# An antibody Fv against a bacterial helix-turn-helix protein

One glutamate stood out at this site: it sat in a loop just past the end of a helix, and in the starting model all three heavy-chain CDRs converged on it. It belonged to the target, a bacterial helix-turn-helix protein, and the binder was an antibody Fv. All the structures and binding outcomes here were computed, and none came from an assay.

Target sequence: MGYFEKIYRSDLSHRARAVYMYLKDRADSSGSCWPGINTIAVELGLSRSTVKRALAELCREELIAKLPRQRSNGGCTSNLYRLL

Starting Fv: VH: QVQLQQSDAELVKPGASVKISCKASGYDFTLRSMHWVKQKPEQGLEWIGYIRLYYDEIKYNEKFKGKATLTADKSSSTAYMQLNSLTSEDSAVYFCKMSKHGYWGQGTTLTVSS VL: DIVMTQSQKFMSTSLGNRVSVTCKASQNIRLRLAWFQQKPGQSPKTLIYSADLRYSGVPDRFTGSGSGTDFTLTINNVQSEDLAEYFCQQSKNEPYTFGGGTKLEIK

Binder residues are marked HC (heavy chain) or LC (light chain) and numbered sequentially along each chain; unmarked residues are the target's. The glutamate, Glu62, was met by HC Ser33, HC Arg52 and HC Ser99, while the light chain covered Glu5, Arg9, Asp11 and Glu61. Each mutant was made from, and compared with, the best design so far, called the parent.

## LC Ser50→Gly

With LC Ser50→Gly, the predicted hold on the target was neither tighter nor looser. This CDR-L2 serine only grazed Arg9, as did the glycine, so its hydroxyl seemed to contribute little. The parent was kept.

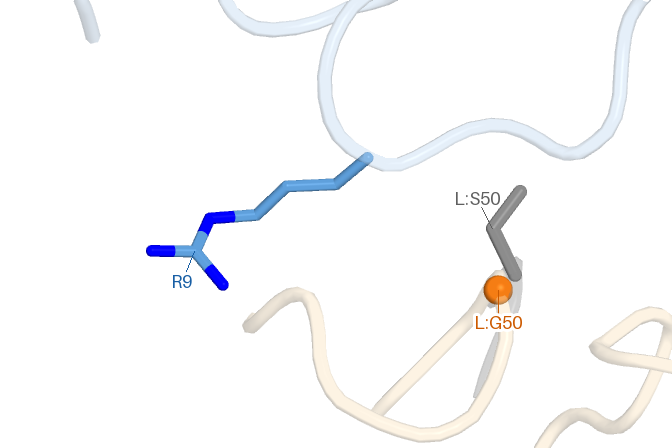
LC Ser50→Gly beside Arg9, with the old side chain gray, the new one orange and target residues blue, as in all the close-ups. Only one of the repeated predictions is pictured each time, with dashes for its possible hydrogen bonds; a bond that most other predictions lack is treated as absent in the text.

## HC Arg32→Ser + LC Asp52→Glu

Introduced together, HC Arg32→Ser + LC Asp52→Glu impaired predicted binding. In the parent, the CDR-H1 arginine lay at the edge of Glu62 and Leu84, and the CDR-L2 aspartate formed a salt bridge with Arg9. The mutant could not be placed reliably on the target. Removing a positive charge near Glu62 or lengthening the acid could each have been responsible.

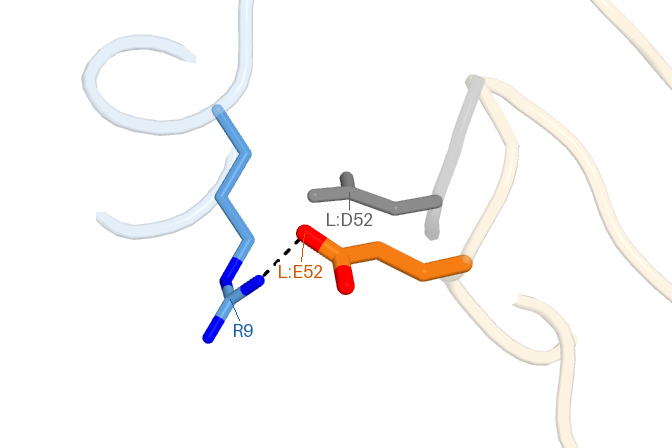
LC Asp52→Glu beside Arg9.

## LC Arg32→His + LC Leu53→Tyr

The computed affinity of the LC Arg32→His + LC Leu53→Tyr mutant decreased. The CDR-L1 arginine had bridged Asp11 and Glu61, and the CDR-L2 leucine had rested against Glu5 and Arg9. No convincing complex emerged. Histidine is shorter than arginine and mostly neutral, and tyrosine is bulkier than leucine, so either might have fitted poorly.

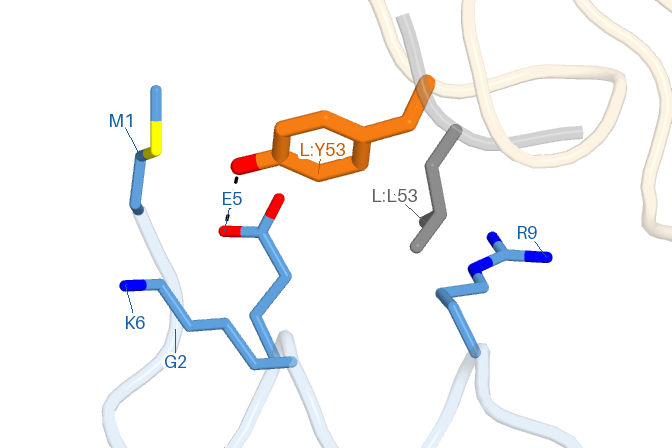
LC Leu53→Tyr near Glu5, Lys6 and Arg9.

## HC Arg52→Lys

HC Arg52→Lys loosened the predicted hold. The arginine, in CDR-H2, had lain against Glu62 and hydrogen-bonded to the Cys59 backbone, whereas the lysine mutant had no dependable binding mode. Since the charge was preserved, the broad, flat guanidinium group was probably what was missed.

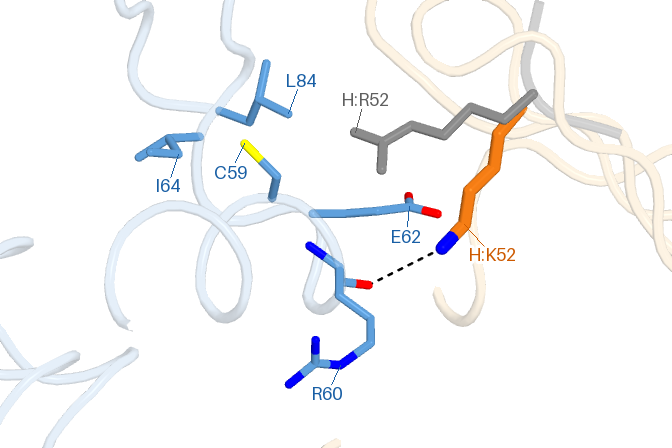
HC Arg52→Lys near Cys59, Arg60 and Glu62.

## LC Arg32→Trp

On its own, LC Arg32→Trp impaired modelled binding and left the Fv's position uncertain. A neutral indole cannot reproduce the arginine's salt bridges to Asp11 and Glu61. Together with the histidine mutant, this suggested that the acidic pair favored a long, positive partner.

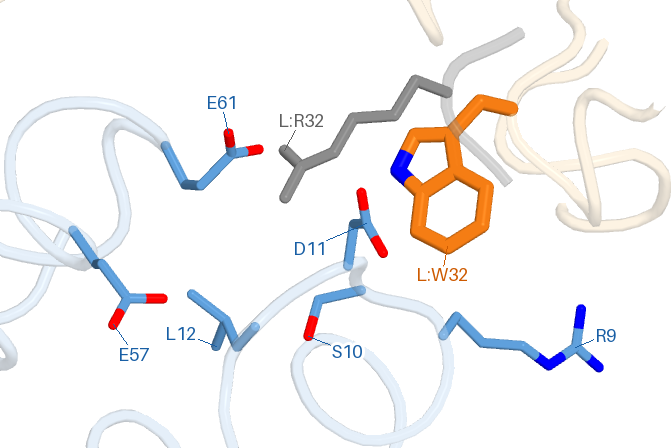
LC Arg32→Trp near Asp11 and Glu61.

## HC Leu31→Asn

Predicted affinity fell with HC Leu31→Asn. This CDR-H1 leucine had covered Ala65 and Leu67, a nonpolar patch on a target strand. The mutant gave no trustworthy complex, plausibly because a polar amide is a poor partner for such a surface.

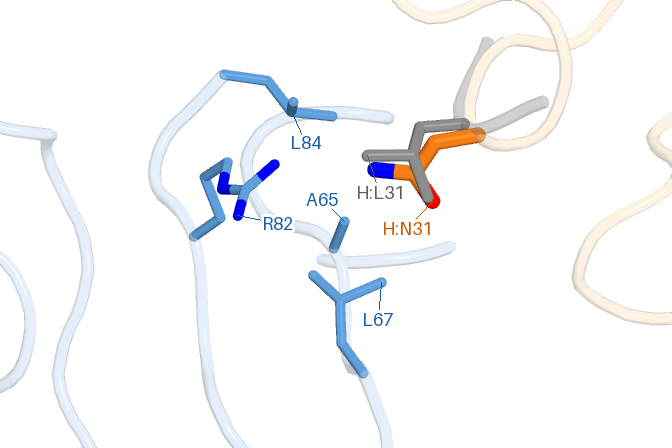
HC Leu31→Asn, laid onto the parent's pose, near Ala65 and Leu67.

## HC Arg52→Trp

HC Arg52→Trp made the predicted hold much tighter. The hydrogen bond to the Cys59 backbone went, but the indole lay against both Arg60 and Glu62. Around it, HC Tyr55 came to rest on Arg60, HC Glu57 formed a salt bridge with that same arginine, and LC Leu53 reached Lys6. In exchange, HC Tyr54 left Leu67 and Pro68, and HC Tyr55 lost its hydrogen bond to the Lys66 backbone.

A flat, neutral ring apparently suited this spot, offering a broad surface while removing a positive charge that may have kept Arg60 away. This mutant became the parent.

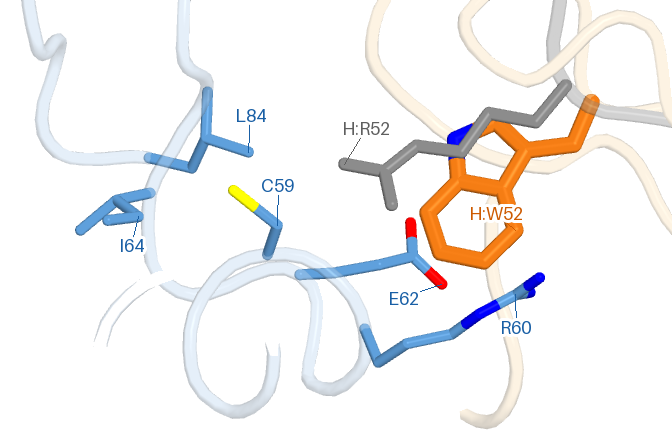
HC Arg52→Trp near Cys59, Arg60 and Glu62.

## HC Leu31→Gln

In the new parent, HC Leu31→Gln severely impaired predicted binding. The leucine still lay on Ala65, and with glutamine there was no reliable placement. The longer amide did not rescue what asparagine had lost, which pointed to polarity as their shared problem.

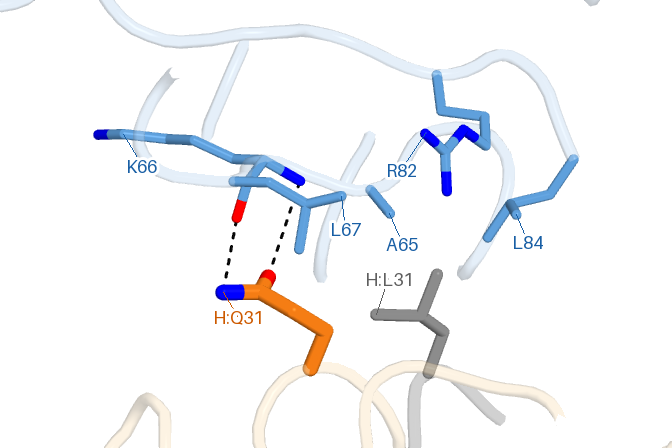
HC Leu31→Gln near Ala65 and Leu67.

## HC Ser33→Ala

The computed affinity of the HC Ser33→Ala mutant dropped sharply. This CDR-H1 serine had hydrogen-bonded to Glu62 through both its side chain and its backbone, and the mutant settled into no clear binding mode. Alanine presumably gave up the hydroxyl's bond without supplying anything in return.

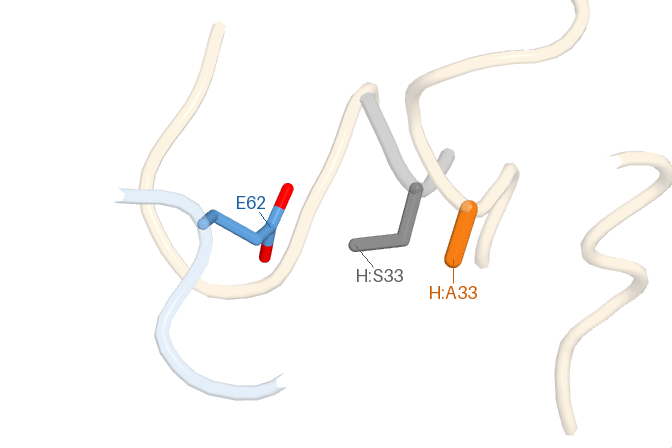
HC Ser33→Ala beside Glu62.

## HC Ser33→Pro

HC Ser33→Pro tightened the predicted hold. Proline has neither a hydroxyl nor a backbone NH, so both hydrogen bonds disappeared, and its ring sat against Glu62 instead. Those bonds were therefore replaceable. The ring may have filled the space or stiffened CDR-H1 in a way alanine could not. The replacement was carried forward.

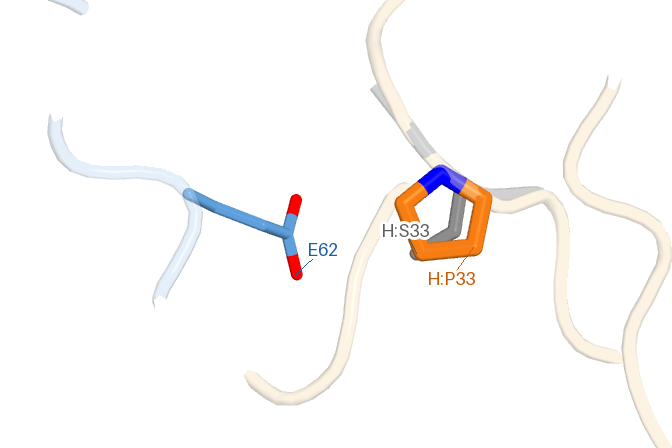
HC Ser33→Pro beside Glu62.

## HC Tyr50→Arg + LC Arg30→Lys

Combined, HC Tyr50→Arg + LC Arg30→Lys greatly weakened modelled binding. The CDR-H2 tyrosine had just brushed Arg60, while the CDR-L1 arginine had lain on Asp11 and formed a salt bridge with it. The mutant's orientation was unresolved. Repulsion from Arg60 and a poorer grip on Asp11 were both plausible, and the pair could not distinguish them.

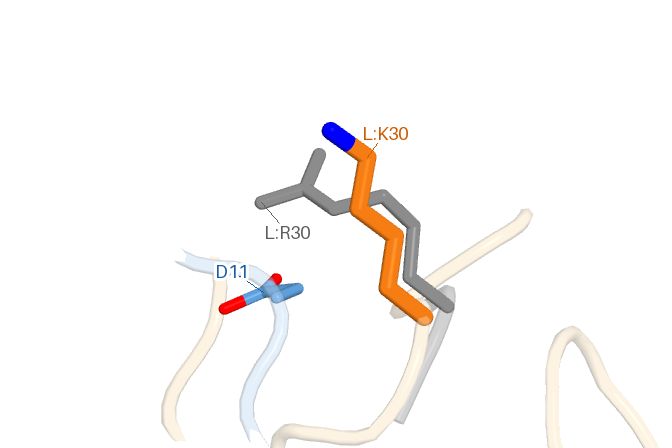
LC Arg30→Lys beside Asp11.

## LC Tyr49→Arg

Predicted affinity decreased with LC Tyr49→Arg. At this framework position, both side chains made only glancing contact with Met1 and Lys6, so the contacts did not explain the loss. A positive charge near Lys6 may have been unfavorable.

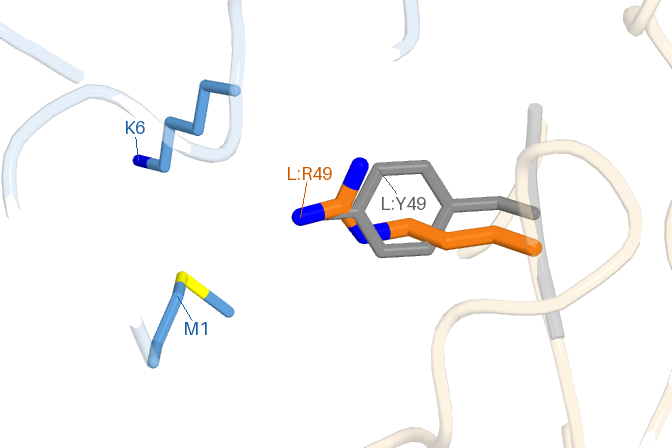
LC Tyr49→Arg near Met1 and Lys6.

## HC Trp52→Leu

HC Trp52→Leu left the predicted hold much looser. The indole had spanned Arg60 and Glu62, and the leucine mutant yielded no credible complex. Hydrophobicity alone was evidently not enough. Across the four residues seen here, tryptophan and arginine each did better than a nonplanar substitute, suggesting a preference for a large, flat group.

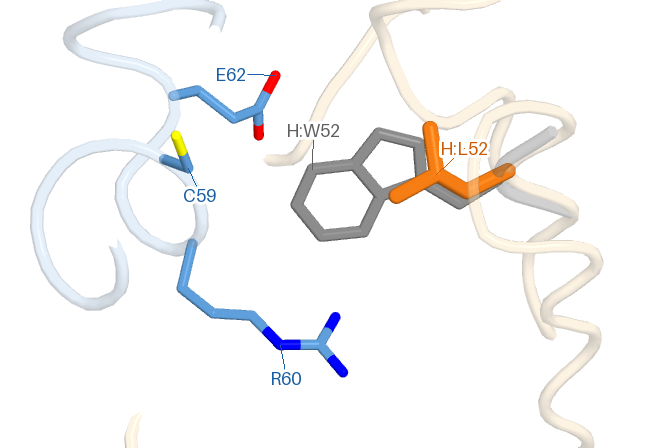
HC Trp52→Leu, laid onto the parent's pose, near Cys59, Arg60 and Glu62.

## HC Tyr50→Leu

Placed in the parent, HC Tyr50→Leu impaired predicted binding. The tyrosine's slight contact with Arg60 gave way to no consistent target contact at all. So small a change hardly accounted for the result, and the ring may also have supported neighboring CDR-H2 residues.

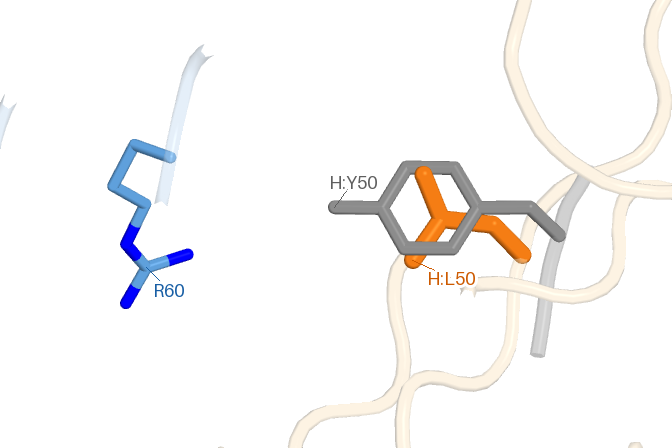
HC Tyr50→Leu beside Arg60.

## LC Ser50→Asn + LC Asp52→Ser

The computed affinity of the LC Ser50→Asn + LC Asp52→Ser mutant increased. The asparagine lightly touched Ser10 as well as Arg9, and the new serine hydrogen-bonded to Arg9 where the aspartate had made a salt bridge. A neutral partner could thus serve Arg9, perhaps because an exposed salt bridge gains little over solvation. Neither replacement was tested alone, so the credit belonged to the pair, and both entered the parent.

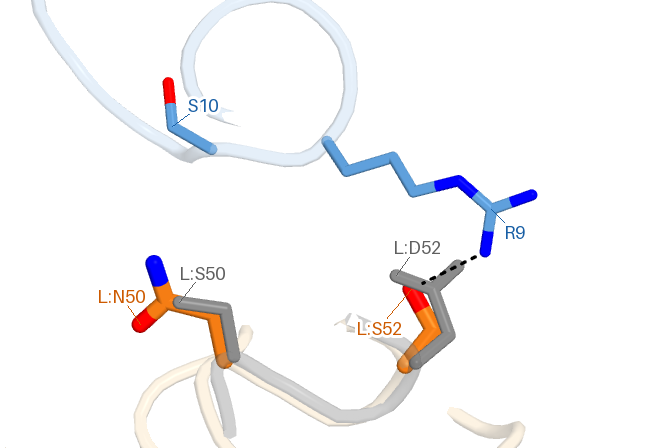
LC Ser50→Asn + LC Asp52→Ser near Arg9 and Ser10.

## LC Leu53→Asn

LC Leu53→Asn loosened the predicted hold. Leucine had lain across Glu5, Lys6 and Arg9 on the first helix, whereas asparagine kept only Arg9, and the hydrogen bond from LC Ser52 to Arg9 was lost too. The leucine probably covered the aliphatic stems of these charged residues and helped to position Arg9.

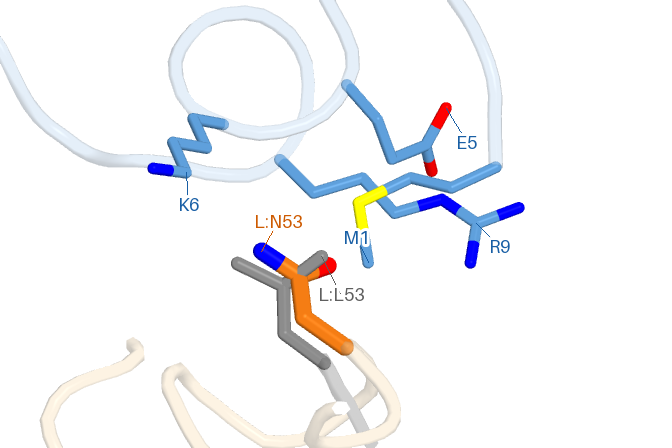
LC Leu53→Asn near Glu5, Lys6 and Arg9.

## HC Lys100→Asn

HC Lys100→Asn left predicted binding essentially unaltered. Both side chains at this CDR-H3 position only skirted Glu62, so the lysine's charge seemed to matter little. HC Tyr55 gained a hydrogen bond to the Arg60 backbone without a clear benefit, and the parent was kept.

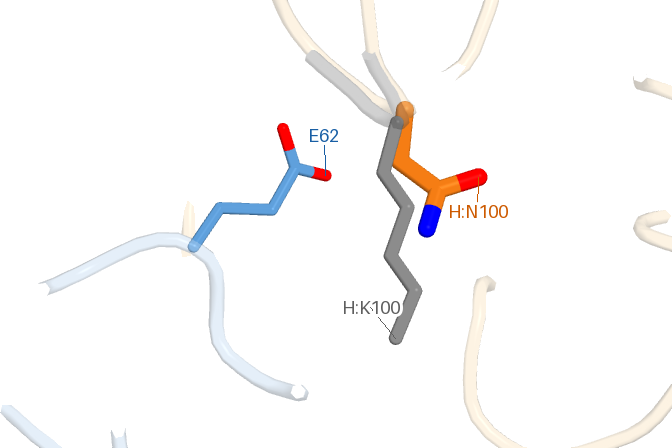
HC Lys100→Asn beside Glu62.

## The final design

The best design carried HC Ser33→Pro + HC Arg52→Trp + LC Ser50→Asn + LC Asp52→Ser. It was predicted to bind far better than the starting Fv, with a confidently modelled interface.

Final Fv: VH: QVQLQQSDAELVKPGASVKISCKASGYDFTLRPMHWVKQKPEQGLEWIGYIWLYYDEIKYNEKFKGKATLTADKSSSTAYMQLNSLTSEDSAVYFCKMSKHGYWGQGTTLTVSS VL: DIVMTQSQKFMSTSLGNRVSVTCKASQNIRLRLAWFQQKPGQSPKTLIYNASLRYSGVPDRFTGSGSGTDFTLTINNVQSEDLAEYFCQQSKNEPYTFGGGTKLEIK

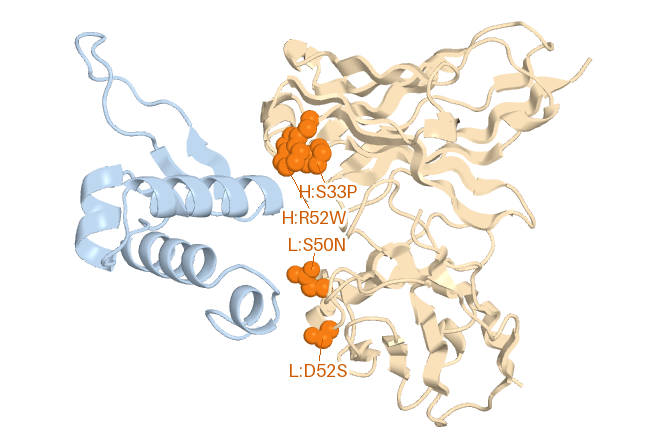
The whole final complex, with the target pale blue, the binder pale orange and the side chains that differ from the start as orange spheres.

## What this target wants from a binder

The predictions favored an interface centered on Arg60 and Glu62. The largest gain came from a broad aromatic, HC Trp52, across both, with HC Tyr55 and HC Glu57 also meeting Arg60. Glu62 was enclosed by the ring of HC Pro33, a hydrogen bond from HC Ser99, and a salt bridge from HC Arg32, which had only grazed it at the start. Alongside, the models favored nonpolar HC Leu31 on Ala65, and HC Tyr54 held the Lys66 backbone.

On the light-chain side, they favored arginine at LC 32 for Asp11 and Glu61, supported by LC Arg30 on Asp11. The first helix was best served by LC Leu53 across its charged side chains and the neutral polar pair of LC Asn50 and LC Ser52 near Arg9.

The predictions disfavored amides at HC 31 and LC 53, alanine at HC 33, lysine or leucine at HC 52, and tryptophan at LC 32. They also argued for keeping HC Tyr50 and LC Tyr49, although both made little contact. Preserving charge was no guarantee of good predicted binding, and giving up a hydrogen bond could pay when a well-fitting ring took its place.